# Editing a minibinder against a DUF2959 domain-containing protein

A leucine sits among charged side chains on a helical face of our target, a DUF2959 domain-containing protein from unclassified Planctomycetota. A 63-residue minibinder covers it with a helix and adjoining loops.

Target sequence: MLQRSFGLFGALALVLTGCMGPQHAVGIQQVDTLVARIEKVHLDAELGREKIQDAVGNLRVIVRQEFSGDAADAYADFVKAVERSEAQVNRLRSNVEPMQASASQVYDAWTEDLESFTSKTLRERSEQRRDLTTARYKVVVEAITPAIDGLDAYNRMLRDHALFLSYDLNASSVKDLAPELDVMRDHAEVLDDRIDTLLKAASEYVRAAAPLGQVRLTGEATEGR

Starting binder: MSRRIFNALKIIAKRYYNTVGPDGESIEDFIEDQLSDYEEEDRKAILKALKENFDELMAFLES

Co-folded model of the target and the binder:
């Protein structure tokens, strides 16, 4: 339709140089980009948790011998789930630097533009807002490393089990792994706490930065009740 | 795909919905673009969950 997605402005230079007219919307675009980066980190962390749960589920099926068909096929499914979990953590990791670059751009520009206020009252209010927003961003950044480290550590544990089973895919050996499922569940609970901390921080940032557009749209609609 | 993933998508969709004009990209197409660098199986599962809960999504976006 009008999907030229010239919102795509995904030609990077186009977006930045596309502010050819007045520069009044540049700050809005930079803030929207940062929020989008944080939203993506939030989604990536949720997917990371889902991939861990999928891999553990495939392992559990093998250990409890609840698979249908060939055990080698069940093992291959487990290995694939581990590989997908590792790829997802790498995706999360790869989105951190772009988020940090976007944040630096926003806060550096905000700080410089404080000098442009002629109203001392508005300058002071904007400075307070910048400080609050920066503090929320710092909470996000501080939660990322523990989450990624937890995901990496859990994936290493999954890889160790895949290696063990690669030589010992038989009824006796999988029975010996049953206690390991309890250990892995306990580790997953610690990981869940780290993921939840990141998700909460990201959600709080996005919620506090929510644009006013909904109010404008619903204000006109509610008038026509 | 879990309820948590759908709730994360609501956050993304809400911001876009509040800024898109009447001729803008559809919510479905916007979300699909945000997923462009994800594995095919994940994209399909996420988009399936979006379609299956689309009325809930639209009610949330319009609230």
């Amino acid at each position: 339709m009008l999907q030229r997605s010239f919102g795509l402005f995904g030609a990077l230079a186009l977006v930045l140089t596309g502010c050819m007219g007045p520069q009044h919307a540049v700050g809005i675009q930079q803030v929207d980009t940062l929020v989008a980066r944080i939203e993506k980190v939030h989604l990536d962390a949720e997917l990371g948790r889902e991939k861990i749960q999928d891999a553990v589920g495939n392992l559990r099926v093998i250990v409890r011998q609840e698979f249908s068909g060939d055990a080698a096929d069940a093992y291959a499914d487990f290995v694939k789930a581990v590989e997908r979990s590792e790829a997802q953590v790498n995706r999360l990791r790869s989105n951190v630097e772009p988020m940090q670059a976007s944040a630096s751009q926003v806060y550096d520009a905000w700080t410089e533009d404080l000098e442009s206020f002629t109203s001392k009252t508005l300058r002071e209010r904007s400075e307070q807002r910048r400080d609050l927003t920066t503090a929320r961003y710092k909470v996000v950044v501080e939660a990322i490393t523990p989450a990624i480290d937890g995901l990496d550590a859990y994936n290493r544990m999954l890889r160790d089990h895949a290696l063990f089973l690669s030589y010992d895919l038989n009824a006796s050996s999988v029975k010996d792994l049953a206690p390991e499922l309890d250990v892995m569940r306990d580790h997953a609970e610690v990981l869940d706490d780290r993921i939840d901390t990141l998700l909460k921080a990201a959600s709080e940032y996005v919620r506090a930065a929510a644009p006013l557009g909904q109010v404008r749209l619903t204000g006109e609609a509610t008038e026509g009740r | 795909m879990s309820r948590r993933i759908f709730n994360a998508l609501k956050i993304i969709a809400k911001r876009y919905y509040n800024t898109v004009g009447p001729d803008g990209e559809s919510i479905e197409d916007f979300i699909e673009d945000q997923l462009s660098d994800y594995e095919e199986e994940d994209r399909k599962a996420i988009l399936k969950a979006l379609k299956e809960n689309f009325d809930e999504l639209m009610a949330f976006l319009e609230s």

All structures and binding outcomes here are computed estimates, and none has been measured.

That leucine is the target's Leu47, which forms a nonpolar patch with Leu43. The binder's first helix lays Ile5 and Leu9 on the patch, and its Arg15 pairs with target Glu39. Further along, the binder's Asp37, Glu39 and Asp42 meet a basic region formed by target Lys40, Lys51 and Arg84. Each step edits the running best and is compared with it.

## Step 1: Glu25→Ala/Asp29→Glu/Tyr38→Phe/Asp42→Ser

Predicted affinity for this variant goes down. Binder Tyr38 had lain against target Leu47 and hydrogen-bonded to Asp44, while binder Asp42 paired with target Lys51 and Arg84. Phenylalanine lacks the hydroxyl and serine the charge, so these edits are likelier culprits than those at 25 and 29, which had no stable contacts. The variant gives no reliable pose to check this against.

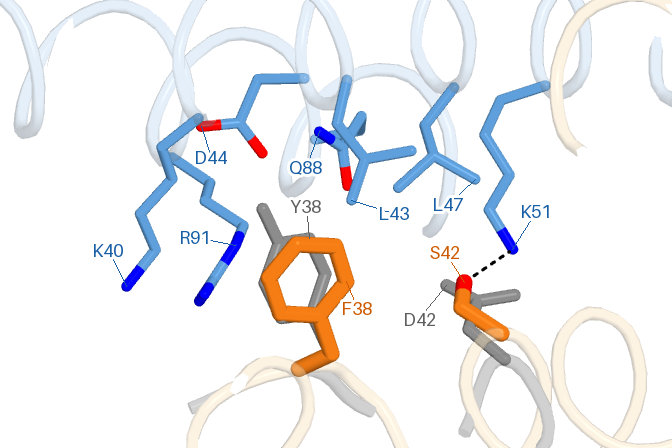
Tyr38→Phe/Asp42→Ser, with old side chains in gray, new ones in orange, and target residues including Asp44, Leu47 and Lys51 in blue. Throughout, dashed lines are the polar contacts of just the one model drawn; the text counts only contacts that most of the models share.

## Step 2: Glu25→Asp

With Glu25→Asp in the binder, the target is expected to find it a tighter partner. Neither acid holds a steady contact from this loop. The binder shifts, bringing its Ile11 onto target His42 and taking its Ile5 off target Leu43, so the benefit may be indirect. This becomes the running best.

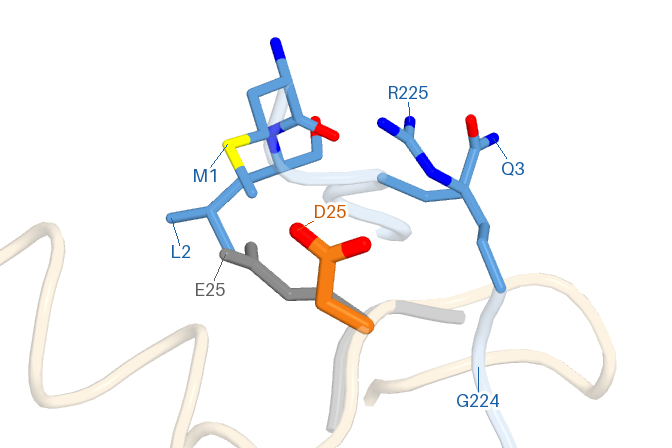
Glu25→Asp, with the old binder overlaid on the new pose, near target Met1, Leu2, Gln3 and Arg225.

## Step 3: Arg3→Lys

Modelled engagement of the target by the Arg3→Lys variant holds about level. The pose moves, but this first-helix position keeps its positive charge and has no lasting target partner either way. Arg3 stays.

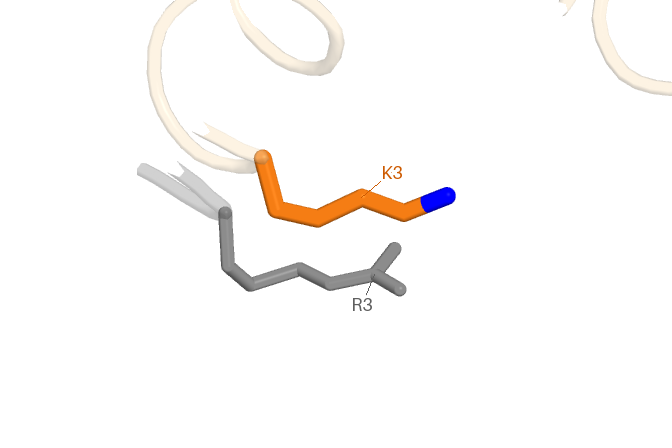
Arg3→Lys, with no target residue near enough to draw.

## Step 4: Arg15→Tyr/Val20→Glu/Phe30→Ile/Gln34→Lys

Predicted affinity falls sharply with these edits, and the binder cannot be placed with confidence. Only Arg15 had steady contacts, lying along target Val35, Ala36 and Pro211 and forming a salt bridge with Glu39. Tyrosine cannot replace that charge. This is a plausible cause, though shrinking Phe30 could also disturb the binder's own packing.

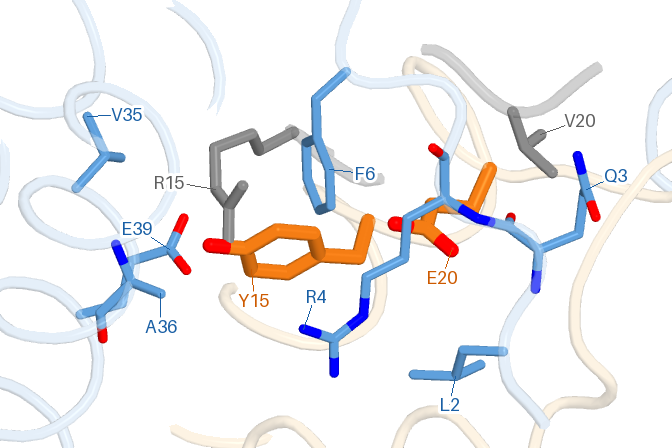
Arg15→Tyr/Val20→Glu, overlaid on the earlier pose, with target residues including Val35, Ala36 and Glu39.

## Step 5: Ile12→Pro/Val20→Ala/Asp23→Asn/Leu35→Arg

The target is predicted to find this variant a far looser partner, and no dependable pose emerges. Binder Ile12 had rested on target Glu39 and Leu43; proline, which lacks a backbone amide hydrogen, probably disrupts the helix there. Leu35→Arg also puts a charge where the binder had grazed target Leu43. Positions 20 and 23 had no steady contacts.

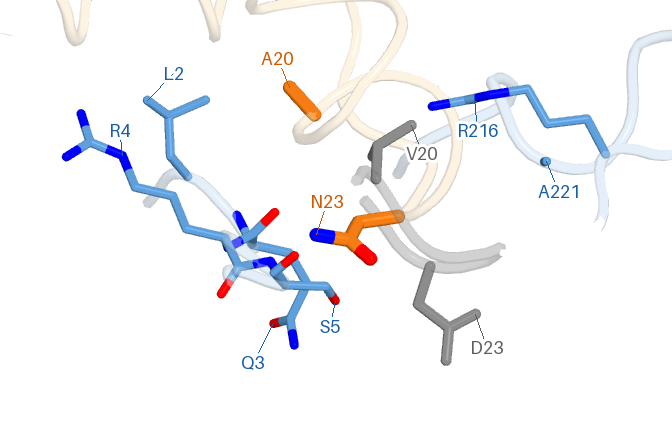
Asp23→Asn/Val20→Ala, overlaid on the earlier pose, near target Gln3, Arg4, Arg216 and Ala221.

## Step 6: Ser2→Gly/Ile11→Phe/Arg15→Gly/Ile46→Glu

Computed engagement weakens greatly, leaving no trustworthy pose. Every edited residue had a target partner: Ser2 hydrogen-bonded to Glu50, Ile11 touched His42 and Val206, Arg15 paired with Glu39, and Ile46 leaned on Leu47. Glycine at 15 removes a salt bridge and tends to loosen a helix, while glutamate at 46 offers a charge to a nonpolar surface. Any of these edits could contribute.

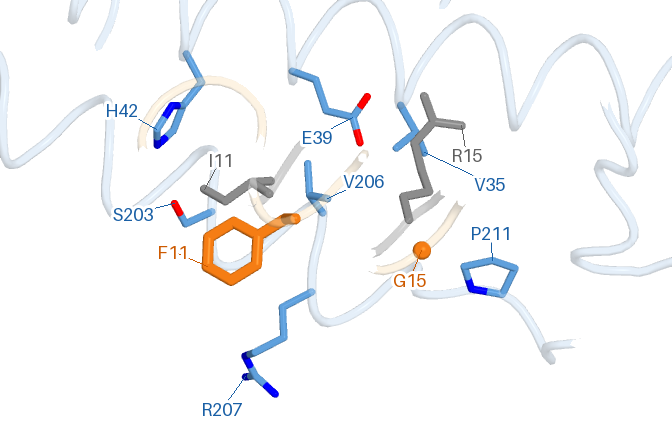
Arg15→Gly/Ile11→Phe, overlaid on the earlier pose, with target Val35, Glu39, His42 and Val206.

## Step 7: Asp23→Glu/Tyr38→Asp/Arg43→Lys/Ile46→Phe

Predicted affinity for this variant rises sharply. At binder position 38, tyrosine's broad packing and hydrogen bond give way to a salt bridge with target Lys40, although the new aspartate lies close to the like-charged target Asp44. Binder Phe46 keeps the contact with target Leu47 using a larger nonpolar group. The binder's Glu23 only brushes target Thr218, and its Lys43 has no steady partner.

The pose also shifts. Binder Leu35 settles on target Lys40, binder Ile11 moves from target His42 and Val206 to Glu39, and binder Asp37 trades a backbone hydrogen bond with target Arg91 for a hydrogen bond with Asn95. Better charge pairing and fuller cover of the leucine are both plausible, but no edit is isolated. All four are carried forward in the running best.

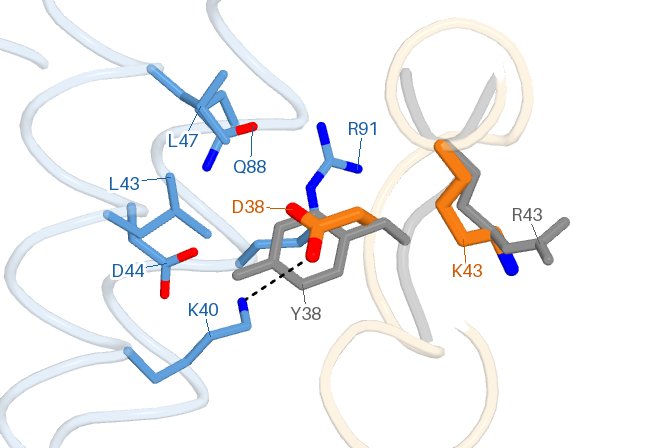
Tyr38→Asp/Arg43→Lys, with target residues including Lys40, Asp44, Leu47 and Arg91.

## Step 8: Arg4→Pro/Ile5→Ala/Leu9→Gln/Phe54→Trp

These edits are expected to make the binder a much looser partner, and its placement becomes uncertain. Binder Ile5 had covered target Glu46, Leu47 and Glu50, and binder Leu9 had covered Leu43. Smaller alanine and polar glutamine probably weaken that cover. Proline also removes the arginine that lay on target Glu46, and tryptophan adds bulk by target Glu220, so the blame cannot be apportioned.

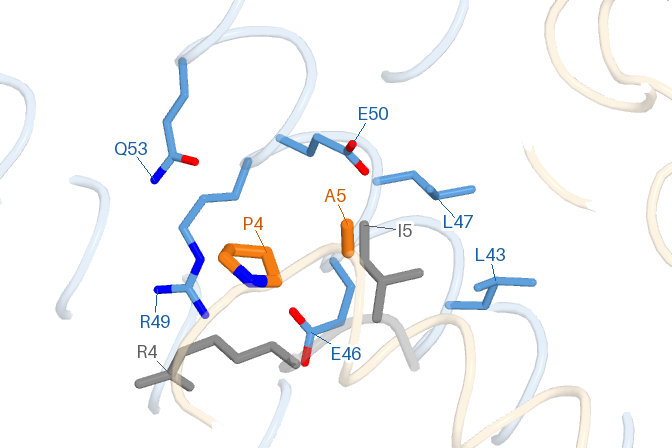
Ile5→Ala/Arg4→Pro, with target Leu43, Glu46, Leu47, Arg49 and Glu50.

## Step 9: Asp29→Thr

Modelled engagement by the Asp29→Thr variant drops steeply. Neither residue has a stable target contact from the second helix, so local contacts do not explain it. In the shifted pose, binder Arg4 and Ile5 leave target Glu46, and Ile5 also leaves Leu47. New contacts, including a salt bridge from binder Asp38 to target Arg91, apparently fail to compensate.

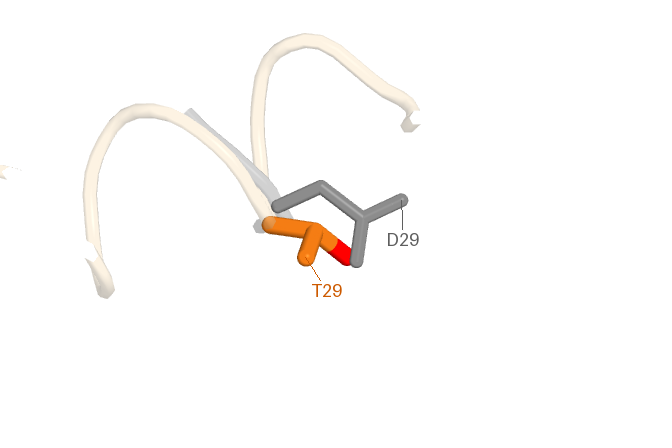
Asp29→Thr, with the old binder overlaid on the new pose and no target residue in drawing range.

## Step 10: Arg4→Glu/Asp29→Glu/Leu35→His/Glu41→His

Predicted affinity goes far down, with no convincing pose. Glutamate at 4 might relieve repulsion from target Arg49, but it puts an acid where arginine had lain on target Glu46. The histidines replace a leucine resting on target Lys40 and a glutamate paired with target Arg84. Asp29→Glu has now appeared in two losing combinations, neither of which isolates it.

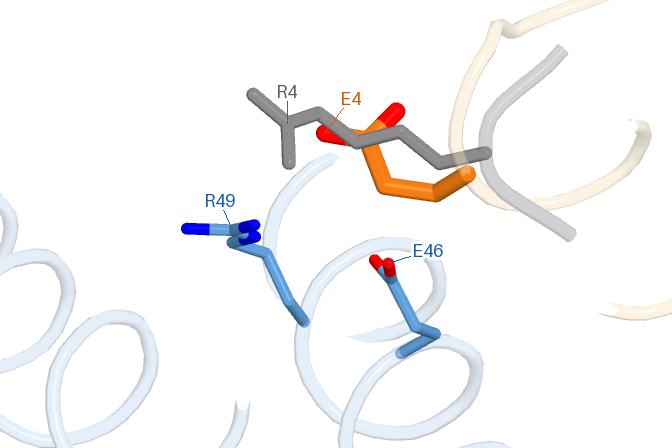
Arg4→Glu, overlaid on the earlier pose, with target Glu46 and Arg49.

## Step 11: Ile5→Leu/Tyr17→Phe/Gln34→Leu/Asp38→Val

The target is predicted to hold this variant far more loosely. There is new nonpolar contact: binder Leu5 and Leu34 reach target Leu43, and binder Val38 reaches Leu47. Leu34 also makes a backbone hydrogen bond to target Lys40, while position 17 stays unengaged.

Against that, position 38 loses its salt bridge to target Lys40, binder Arg15 loses its bridge to target Asp32, and binder Ile11 and Ile12 come off target Glu39 and Leu43, respectively. Extra hydrophobic contact seems a poor exchange for these charge pairs and the seating of the first helix.

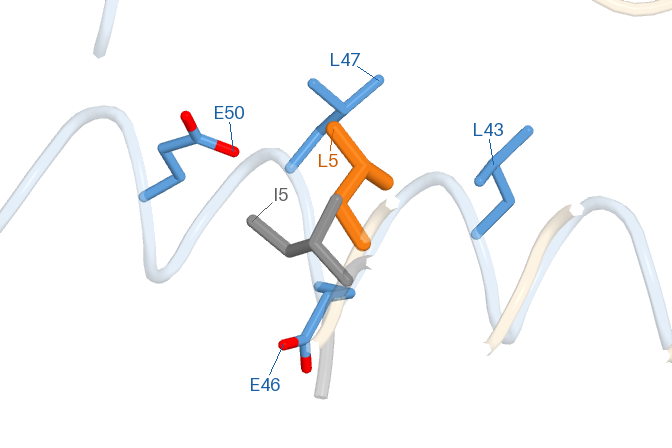
Ile5→Leu, with target Leu43, Glu46, Leu47 and Glu50.

## Step 12: Glu23→Leu

Computed engagement is essentially unchanged by Glu23→Leu. The pose shifts and the loop loses its glancing touch on target Thr218, which suggests that this contact adds little. The running best keeps Glu23.

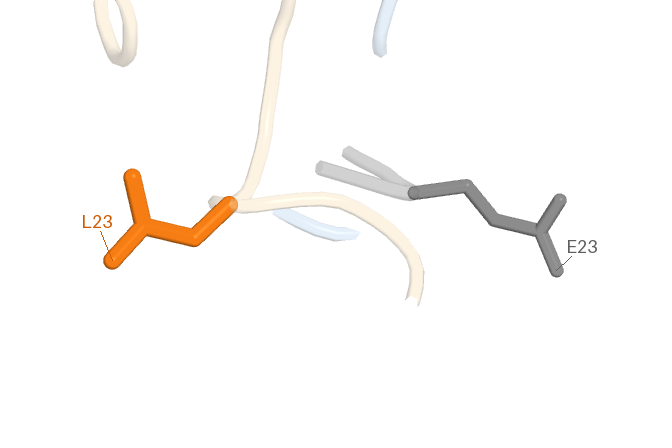
Glu23→Leu, with the old binder overlaid on the new pose and no target residue close enough to show.

## Step 13: Asp42→Glu

Predicted affinity for the Asp42→Glu variant falls a long way. From the third helix, aspartate had bridged target Lys51 and Arg84. Glutamate keeps the charge and adds just one methylene, yet no reliable pose remains. Together with the serine in step 1, this suggests that the position needs both the charge and the short reach.

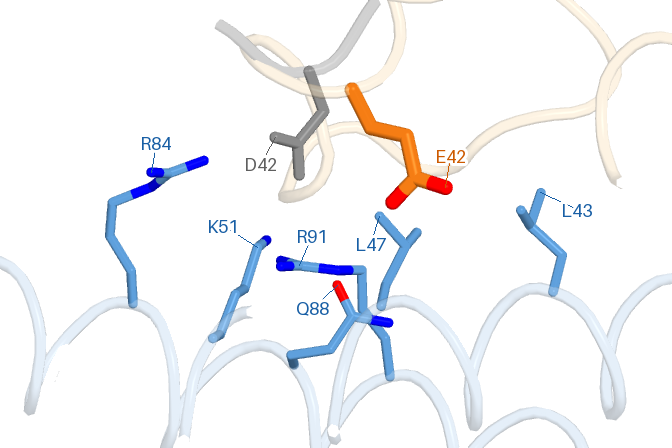
Asp42→Glu, overlaid on the earlier pose, with target Lys51, Arg84, Gln88 and Arg91.

## Step 14: Gly21→Ala

With Gly21→Ala, the target is expected to find the binder a much weaker partner. The loop glycine only skimmed target Arg216, and alanine makes no steady contact. Glycine allows backbone angles that alanine disfavors, so the edit may reshape the turn after the first helix. In the new pose, binder Ile5 leaves target Glu46 and Leu47, and binder Leu9 leaves Leu43, although the binder's Leu35 and Phe46 move onto that leucine.

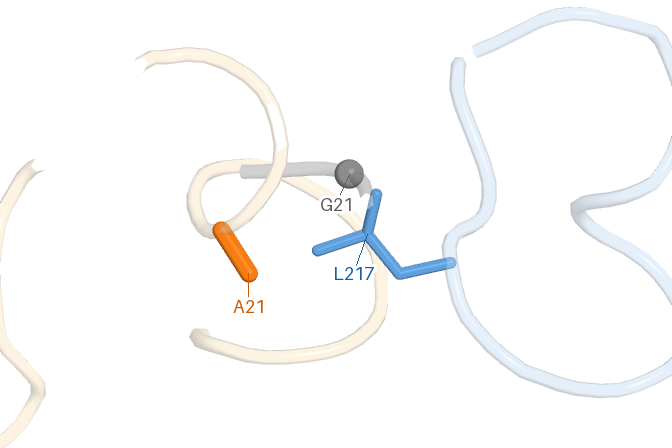
Gly21→Ala, with the old binder overlaid on the new pose, near target Leu217.

## Step 15: Phe54→Lys

Modelled engagement wanes severely with Phe54→Lys. The phenylalanine had rested on target Glu220, and lysine forms no lasting pair with that acid despite its opposite charge. The binder shifts much as in step 9, with its Ile5 leaving target Glu46 and Leu47. A charge here may unsettle the packing of the third helix.

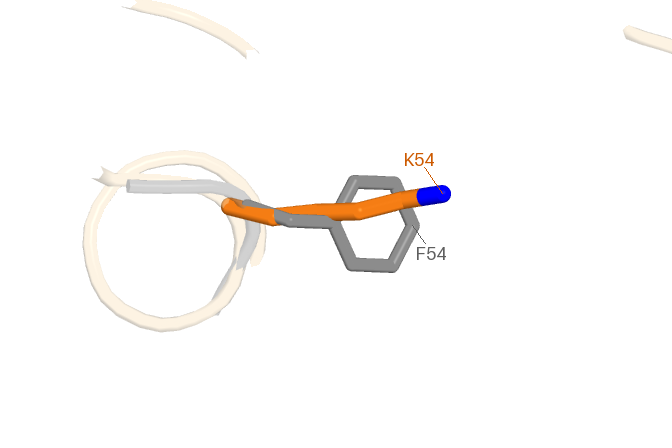
Phe54→Lys, with the old binder overlaid on the new pose and no target residue near enough to draw.

## Step 16: Val20→His

Predicted affinity for the Val20→His variant stays about the same. The pose moves and valine's faint contact with target Arg216 disappears, apparently at little cost. The edit is not kept.

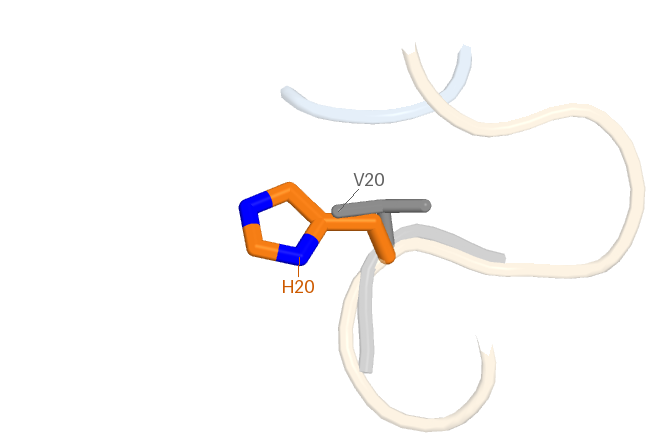
Val20→His, with the old binder overlaid on the new pose and no target residue in drawing range.

## Step 17: Ser26→Asp

The target is expected to find the Ser26→Asp binder much the same partner. Neither loop residue contacts it steadily, so the added charge probably meets mostly solvent. Ser26 stays.

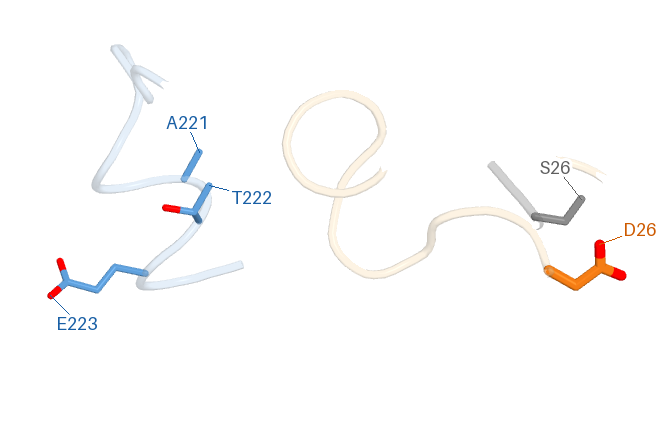
Ser26→Asp, with target Ala221, Thr222 and Glu223.

## Step 18: Phe54→Leu

Computed engagement persists about unchanged with Phe54→Leu. Like lysine in step 15, leucine shifts the pose and loses the contact with target Glu220, so that loss alone is unlikely to explain lysine's penalty. More probably, the binder needs a nonpolar residue here for its own structure. The running best keeps Phe54.

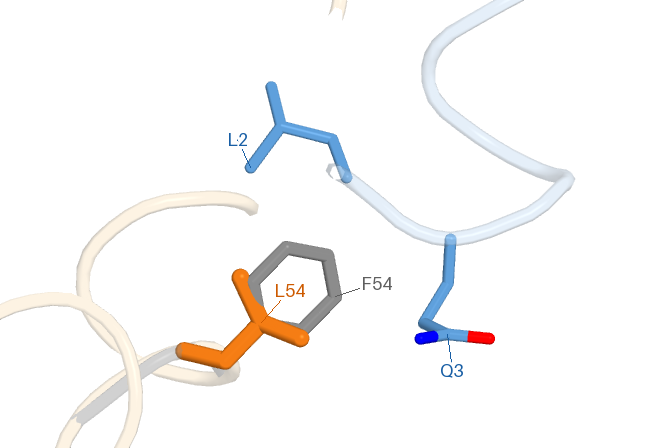
Phe54→Leu, with the old binder overlaid on the new pose, near target Leu2 and Gln3.

## The final design and what the target wants

The best design overall comes from step 7 and carries Asp23→Glu/Glu25→Asp/Tyr38→Asp/Arg43→Lys/Ile46→Phe. Its predicted binding is far better than that of the start, and its interface is modelled with confidence.

Final binder: MSRRIFNALKIIAKRYYNTVGPEGDSIEDFIEDQLSDDEEEDKKAFLKALKENFDELMAFLES

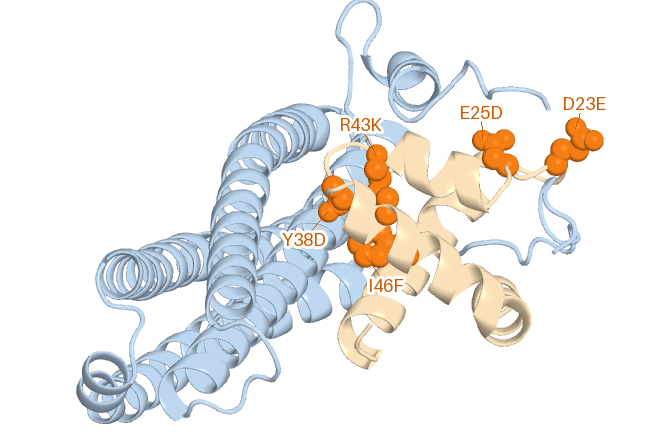
The final complex, with the target in pale blue, the binder in pale orange, and side chains that differ from the start as orange spheres.

The predictions favor a nonpolar cover over target Leu43 and Leu47, supplied by binder Ile5, Ala8, Leu9, Ile12 and Phe46. At one end of the first helix, binder Ser2 hydrogen-bonds to target Glu50; toward the other, the positive Arg15 pairs with target Asp32 and Glu39.

Beside that cover, they favor acids facing the target's basic residues. Binder Asp37 and Asp38 pair with target Lys40, on which binder Leu35 also rests. Binder Glu39, Glu41 and Asp42 share the target's cluster of Lys51, Arg84 and Arg91. The short aspartate at 42 has the most direct support, since most other contact positions are tested only in combination or not at all.

Away from the main contacts, the predictions prefer glycine at binder position 21, aspartate at 25 and 29, and a nonpolar residue at 54, while tolerating the single edits tried at 3, 20, 23 and 26. They disfavor lengthening Asp42, as well as combinations that put proline in the first helix, make the leucine cover polar, remove Arg15, or trade salt bridges for hydrophobic contact.